# An antibody Fv against a DUF4258 domain-containing protein

This site on a DUF4258 domain-containing protein from Euryarchaeota posed a problem of mixed chemistry. Arginines and lysines lay among glutamates, threonines and exposed aromatic rings, so a binder had to cover nonpolar surface without burying unpaired charges.

Target sequence: MKDEGKKIEFTSHAEEKLGRLKEIGVTRRKILKTVRNPDKTVDGRYGRKIAQTLLREDIILRVVYEETEEKITIVTVYPGKRRRYE

Starting Fv: VH: QITLKESGPTLVKPTQTLTLTCTFSGFSLSKVHVGVSWIRQPPGKALEWLASILPQDRKYYNPSLKSRLTVTKDTSKNQVVLTMTNMDPVDTATYYCARDYAENFDYWGQGTLVTVSS VL: DIQMTQSPSSLSTSVGDRVTITCRASQDIGDILAWYQQKPGKAPKLLIYDATSLQSGVASRFSGSGSGTDFTFTISSLQPEDVATYFCQQSYQTPATFGQGTKLEIK

The predicted pose of the binder on its target:
């Protein structure tokens, strides 16, 4: 049985960051897509996961989240540099 | 109003175990992005993160000190307790607890100076 | 561990002057950087989070800029009450690490 996905919610901190990152193309839809189908996922602080995707040719979107059996919580989001050797 | 306050001994002898209590109010350890962290500052030196406790009893420790640290909570009392074993004079520092809000330390206690000497 | 290198280590300047402090991370940390003010005998106070965001209740003369590895903290017009040590902190990767601080004094 495939489970299409858990409820996804945003912290107030993540909502604030979303408002500030609009000018570089970060949208709620892009964040949700990144969590569900990332280019890469790595471990973050406190057992959190960081889902990553290419936002622009030189910018990686990083989405920090926690996952429980019931839900996914977006803790924060931030841009990063795309590096040739990464 | 969010407040935190550290309490415990101000003088310990080398090899003893330090136990510090952080009593907080104005928030709870219920949201996944809200925790309590312990940070210390040796006199004249940089701050050093020690440990954090988050909801569902999740605990994280500075790897350099992990074998000496234990953090626990008592949610009925709004308290977090840090235990640090085998104290040494180099551990002399001001110890702070702080609210860890989405990985930023936005509210701090006043701190308590712990001196380790014979 | 991510090393945070602050510059300068101390600074003495006049009321009304523009103050600039820099912080360099040993690797890309995005914008996951905070600036703190610490007055003698007091706990640190968060001024700036996420590199550029002003914490609630903090005076608008304080600002932050930068991303990646190079970050700048600015006081647009120094006031007498701004005498303190300022330091940066990354929370991108465990353990969270802090700069050594910049002591700011008034001539």
């Amino acid at each position: 049985m495939k489970d299409e996905g858990k409820k996804i919610e945003f912290t107030s901190h993540a909502e604030e960051k979303l408002g500030r990152l609009k000018e570089i193309g970060v949208t709620r839809r892009k964040i949700l897509k990144t969590v569900r189908n990332p280019d890469k996922t790595v471990d973050g602080r406190y057992g959190r996961k960081i889902a990553q995707t290419l936002l622009r040719e030189d910018i990686i979107l990083r989405v920090v989240y926690e996952e429980t059996e019931e839900k996914i919580t977006i803790v924060t989001v931030y841009p990063g540099k795309r590096r040739r050797y990464e | 109003q969010i407040t935190l306050k550290e309490s415990g001994p101000t003088l310990v002898k080398p090899t003893q175990t330090l136990t510090l209590t952080c009593t907080f109010s104005g928030f709870s350890l219920s949201k996944v992005h809200v925790g309590v962290s312990w940070i210390r500052q040796p006199p004249g030196k940089a701050l050093e993160w020690l440990a954090s406790i988050l909801p569902q009893d999740r605990k994280y420790y500075n790897p350099s000190l992990k074998s000496r640290l234990t953090v626990t909570k008592d949610t009925s009392k709004n308290q977090v307790v840090l235990t640090m074993t085998n104290m040494d004079p180099v551990d002399t520092a001001t110890y702070y607890c702080a609210r860890d809000y989405a990985e930023n330390f936005d509210y701090w206690g006043q701190g308590t100076l712990v001196t380790v000497s014979s | 561990d991510i090393q945070m290198t602050q510059s300068p280590s101390s600074l003495s300047t006049s009321v009304g002057d523009r103050v600039t402090i820099t912080c360099r991370a040993s690797q890309d940390i995005g914008d996951i950087l905070a600036w703190y003010q610490q007055k003698p005998g007091k706990a640190p106070k968060l001024l700036i989070y996420d590199a550029t965001s002003l914490q609630s209740g903090v005076a608008s003369r304080f600002s932050g800029s930068g991303s990646g590895t190079d970050f700048t903290f600015t006081i647009s017009s120094l006031q007498p009450e701004d005498v303190a040590t300022y330091f940066c902190q990354q929370s991108y990767q465990t353990p969270a690490t802090f700069g050594q601080g910049t002591k700011l004094e008034i001539k």

All structures and binding outcomes here were computed, and none was tested by experiment. Binder residues are marked HC (heavy chain) or LC (light chain), and unmarked residues belong to the target. Numbering is sequential along each chain.

## 1. LC positions 32 and 92

With LC Ile32 to Leu and LC Tyr92 to Asn, predicted binding improved. Both original residues packed against Tyr78. The leucine, in CDR-L1, kept that contact, while the asparagine, in CDR-L3, formed a hydrogen bond instead. One nonpolar and one polar partner may have suited the target's tyrosine, though neither mutation was tested alone. Both entered the working design.

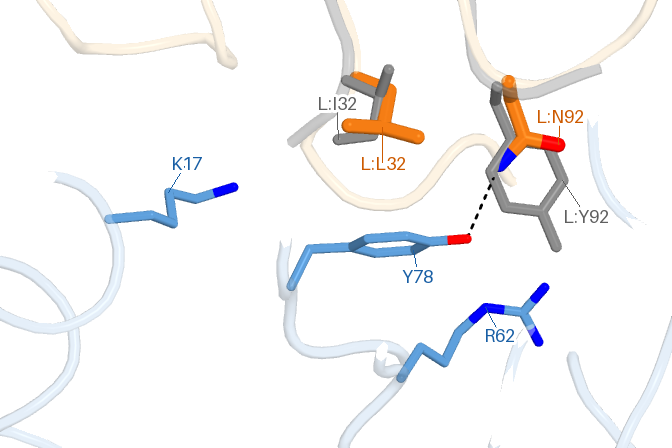
LC Ile32 to Leu and LC Tyr92 to Asn, with old side chains gray, new ones orange, and target Lys17, Arg62 and Tyr78 blue. In every panel, a dashed line is a polar contact in that particular model; the text goes by what most predictions agree on, which may be fewer bonds.

## 2. HC position 32 and LC position 31

The variant carrying HC Val32 to Pro and LC Asp31 to Met was predicted to bind less tightly than the working design. Proline kept valine's contacts with Arg48 and Thr73 but lost Glu66. Methionine traded a salt bridge with Lys17 for packing against Tyr78 and Pro79, and LC Asn92 lost its hydrogen bond to Tyr78. Those polar losses may have outweighed the added packing.

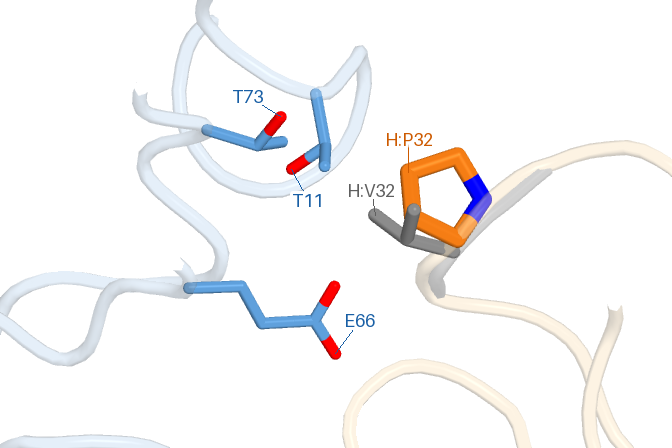
HC Val32 to Pro beside target Thr11, Glu66 and Thr73.

## 3. HC position 37 and LC position 28

HC Ser37 to Leu with LC Asp28 to Gln greatly weakened computed binding. HC Ser37 had only grazed Tyr46, while LC Asp28 had rested against Arg84 and Tyr85, hydrogen-bonding to the latter. The variant could not be placed reliably on the target, so its contacts offered no explanation.

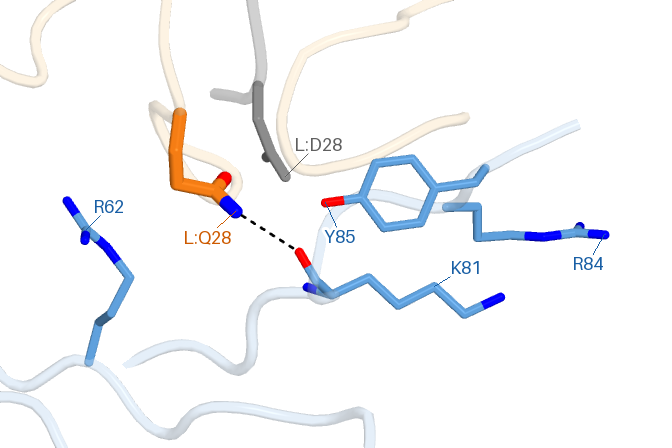
LC Asp28 to Gln with target Arg62, Lys81, Arg84 and Tyr85.

## 4. HC position 101 and LC position 28

With HC Tyr101 to Trp and LC Asp28 to Leu in place, the modelled target was engaged far worse. No dependable pose emerged. Tryptophan lacks the hydroxyl of HC Tyr101, which had hydrogen-bonded to Ser12, and a leucine side chain cannot replace aspartate's bond to Tyr85. Either loss could have mattered.

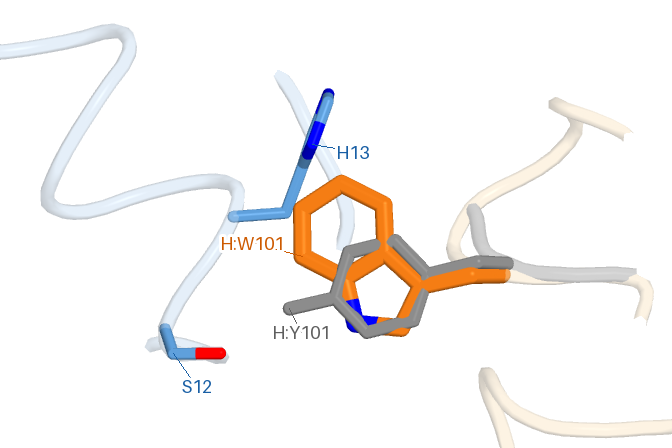
HC Tyr101 to Trp, laid onto the earlier design's pose, near target Ser12 and His13.

## 5. LC positions 28 and 50

Under LC Asp28 to Met and LC Asp50 to Trp, predicted affinity fell steeply. LC Asp50, in CDR-L2, had made a hydrogen bond with His13 and a salt bridge with Lys17, polar work for which a bulky indole seemed ill suited. However, the new pose was uncertain, and the aspartate beside Arg84 and Tyr85 had also been removed.

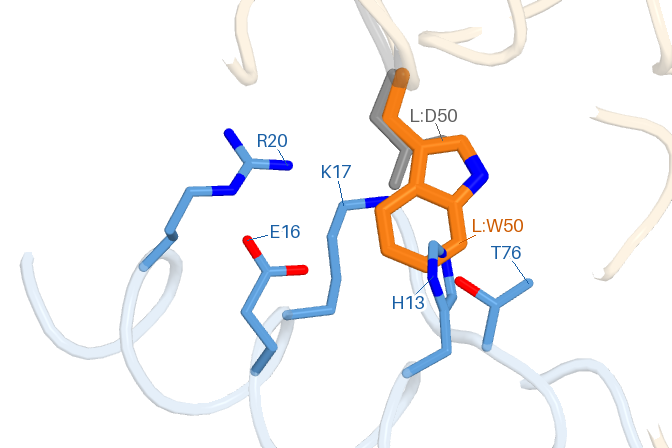
LC Asp50 to Trp, laid onto the earlier design's pose, among target His13, Glu16, Lys17, Arg20 and Thr76.

## 6. LC position 31

With LC Asp31 to Met alone, the binder's hold was expected to loosen. The salt bridge with Lys17 gave way to packing against Tyr78 and Gly80. Hydrogen bonds from LC Tyr49 to Glu16 and LC Ser53 to Arg20 also disappeared, as did LC Asp50's packing with Lys17. In this background, methionine apparently did not repay those losses.

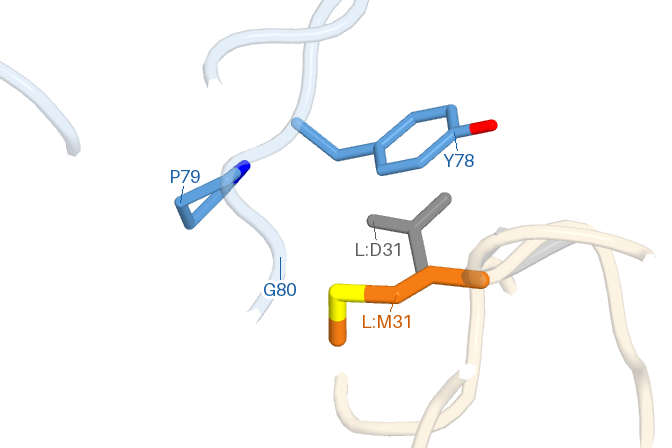
LC Asp31 to Met near target Tyr78, Pro79 and Gly80, with the old binder laid onto the new pose.

## 7. HC position 52 and LC position 53

For HC Ser52 to Trp with LC Ser53 to Gln, predicted binding deteriorated sharply. HC Ser52 had packed against and hydrogen-bonded to Tyr46, and LC Ser53 had bonded to Arg20. Tryptophan may have crowded the closely surrounded Tyr46, but there was no trustworthy structure to confirm this.

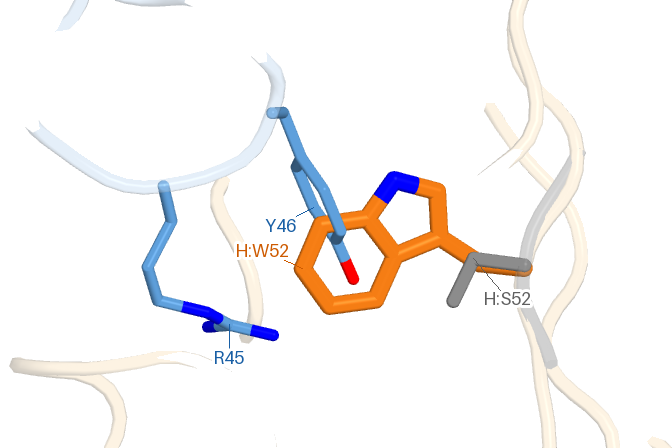
HC Ser52 to Trp, laid onto the earlier design's pose, beside target Arg45 and Tyr46.

## 8. LC positions 91 and 94

The variant with LC Ser91 to Ile and LC Thr94 to Ser was computed to bind less tightly. Where LC Ser91 had only brushed Arg45, isoleucine packed against it and made a backbone hydrogen bond. LC Ser94 stayed marginally in touch with Arg45 but lost a faint contact with Tyr46. These contacts did not explain the decline.

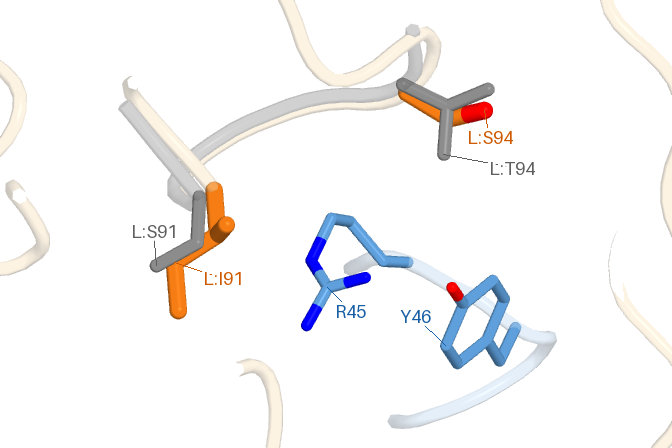
LC Ser91 to Ile and LC Thr94 to Ser with target Arg45 and Tyr46.

## 9. HC position 33

HC His33 to Val greatly weakened predicted binding. The histidine, in CDR-H1, had lain against Thr11, and the variant yielded no credible pose. The shorter, branched side chain may have supported the interface poorly in this background.

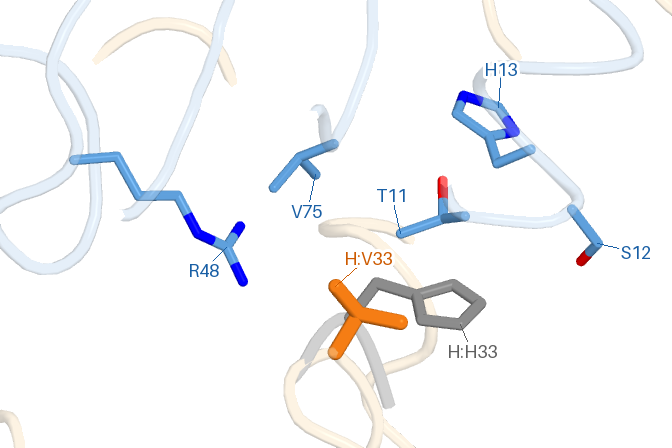
HC His33 to Val with target Thr11, Ser12, His13, Arg48 and Val75.

## 10. HC position 103

With HC Glu103 to Thr in place, the target was predicted to be engaged better. The CDR-H3 glutamate had packed against Arg45 and Tyr46 and formed salt bridges with Arg45 and Arg48. Threonine packed against Thr76 instead, while HC Asp100 took up a salt bridge with Arg45. A compact side chain plausibly fitted better when a neighbour could supply the charge. The mutation was carried forward.

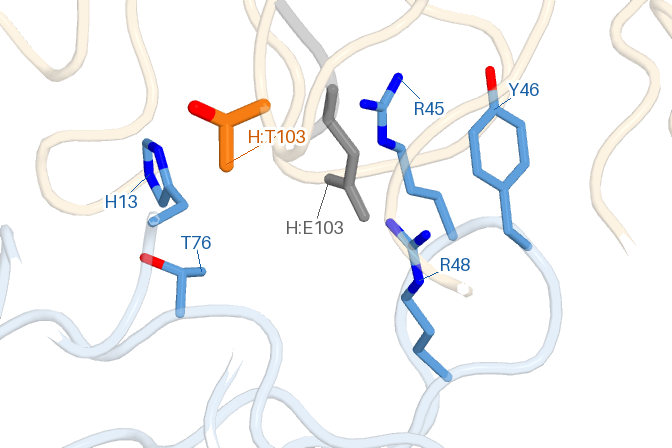
HC Glu103 to Thr among target His13, Arg45, Tyr46, Arg48 and Thr76.

## 11. LC position 31

Under LC Asp31 to Met, now alongside HC Thr103, computed affinity rose. Methionine kept contact with Tyr78 and gave up the Lys17 salt bridge. LC Tyr49 and LC Asp50 lost polar bonds, but HC His33 gained packing with Thr73, and HC Tyr101 packed against Ser12 and bonded to its backbone.

The same mutation had been unfavorable in variant 6, which differed only at HC position 103. Threonine there may have let the heavy chain settle closer and offset the losses. LC Met31 joined the working design.

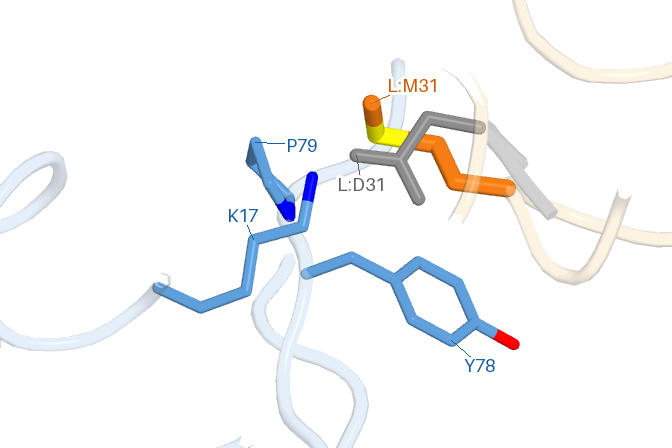
LC Asp31 to Met with target Lys17, Tyr78 and Pro79.

## 12. HC position 103 and LC position 92

Given HC Thr103 to Ile and LC Asn92 to Tyr, the binder's hold was expected to loosen greatly. Isoleucine kept a backbone bond to Arg45 but lost threonine's current contacts with His13, a hydrogen bond, and Thr76. Tyrosine replaced asparagine's by now faint contacts with packing against Ile50 and a backbone bond to Arg45. Among other shifts, LC Asp28 lost a salt bridge with Arg62. Removing the threonine hydroxyl was a plausible cause, though not an isolated one.

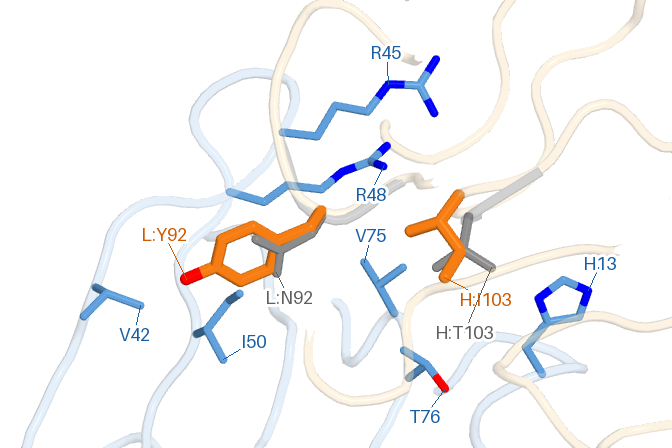
HC Thr103 to Ile and LC Asn92 to Tyr with target residues including His13, Arg45, Ile50 and Thr76.

## 13. HC position 104 and LC position 52

For HC Asn104 to Ala with LC Thr52 to Asp, modelled binding improved. HC position 104 remained peripheral, just reaching His13. In CDR-L2, aspartate turned threonine's hydrogen bonds with Lys17 and Arg20 into salt bridges, and LC Ser53 gained hydrogen bonds to both. Charge pairing offered a likely explanation, although the alanine may have contributed. Both mutations were kept.

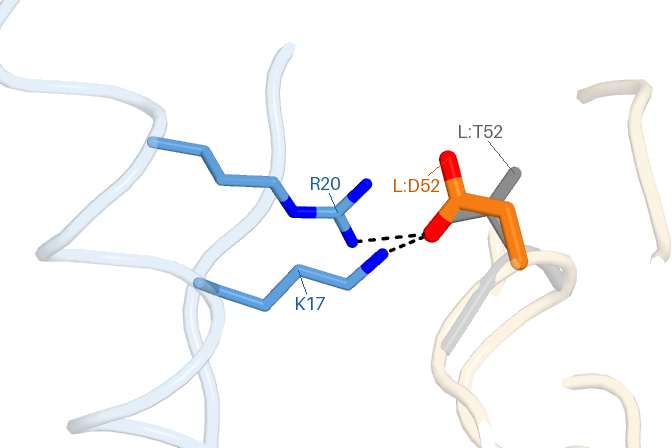
LC Thr52 to Asp beside target Lys17 and Arg20.

## 14. HC positions 32 and 33

The variant with HC Val32 to Pro and HC His33 to Val was predicted to bind about as tightly as the working design. Proline exchanged contact with Glu66 for Lys71 and retained Thr73, while HC Val33 met Thr11 and Thr73 as histidine had. The contrast with variant 9 suggested that the proline or the intervening mutations made valine tolerable. Neither change was adopted.

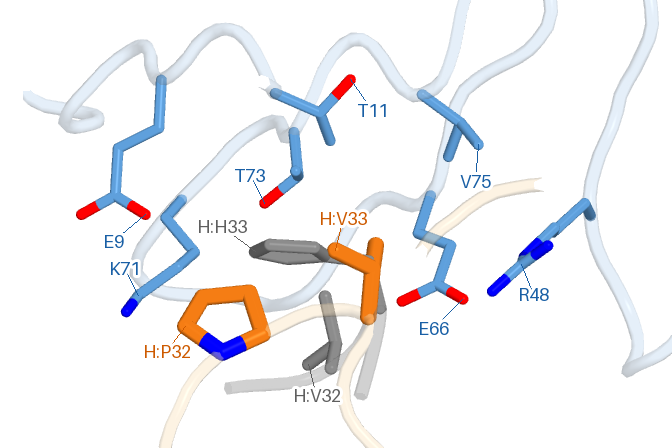
HC Val32 to Pro and HC His33 to Val with target residues including Thr11, Glu66, Lys71 and Thr73.

## 15. HC positions 32 and 55

HC Val32 to Glu with HC Pro55 to His left predicted binding about unchanged. Glutamate packed against Thr68 rather than Glu66 and Thr73, and sat near the like charge of Glu66, perhaps shielded by solvent. HC position 55 made no lasting target contact with either residue. The working design stayed as it was.

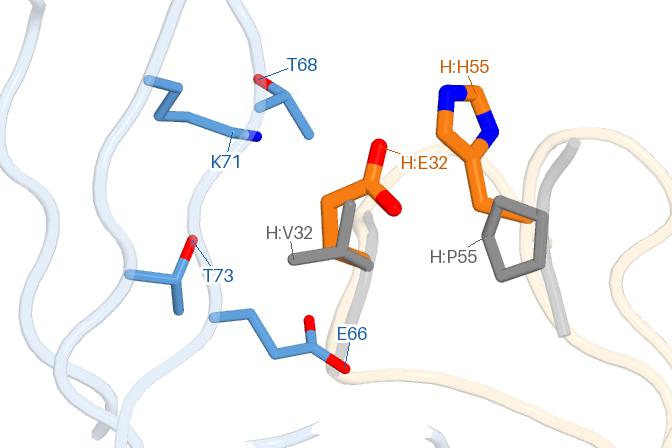
HC Val32 to Glu and HC Pro55 to His with target Glu66, Thr68, Lys71 and Thr73.

## The resulting design and the target's preferences

Variant 13 was the best overall, with a confidently modelled interface and far better predicted binding than the start. It carried HC Thr103, HC Ala104, LC Met31, LC Leu32, LC Asp52 and LC Asn92.

Final Fv: VH: QITLKESGPTLVKPTQTLTLTCTFSGFSLSKVHVGVSWIRQPPGKALEWLASILPQDRKYYNPSLKSRLTVTKDTSKNQVVLTMTNMDPVDTATYYCARDYATAFDYWGQGTLVTVSS VL: DIQMTQSPSSLSTSVGDRVTITCRASQDIGMLLAWYQQKPGKAPKLLIYDADSLQSGVASRFSGSGSGTDFTFTISSLQPEDVATYFCQQSNQTPATFGQGTKLEIK

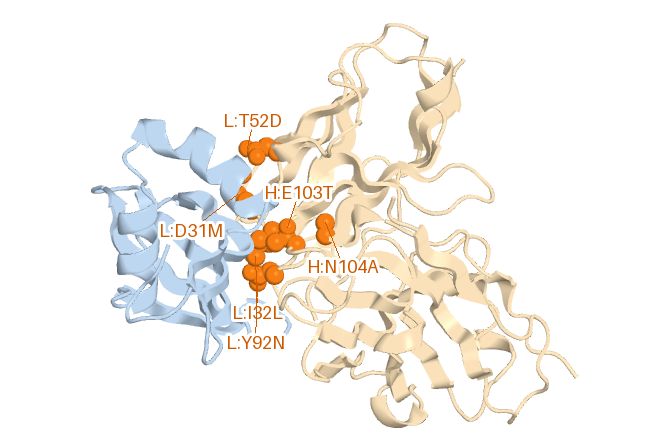
The final complex, with the target pale blue, the binder pale orange and side chains that differ from the start as orange spheres.

The predictions favored aspartates facing the target's basic residues: LC Asp52 at Lys17 and Arg20, LC Asp50 beside Lys17, LC Asp28 at Arg62 and HC Asp100 at Arg45. More salt bridges were not always better, since HC position 103 preferred a small, hydroxyl-bearing threonine to glutamate.

They also favored covering two target tyrosines. HC Ser52, HC Leu54, HC Tyr60 and HC Asp100 surrounded Tyr46 with packing and hydrogen bonds, while nonpolar LC Leu32 and LC Met31 met Tyr78, the methionine helping only once HC Thr103 was present. HC Tyr101 supplied a ring and a hydroxyl along Thr11 to His13.

The predictions argued against tryptophan at HC positions 52 and 101 or LC position 50, larger aliphatic residues at HC positions 37 and 103 or LC position 91, and replacing LC Asp28, although each warning came from paired mutations. HC positions 32 and 33 tolerated change only in the final background, so a mutation's outcome was worth rechecking whenever the rest of the interface changed.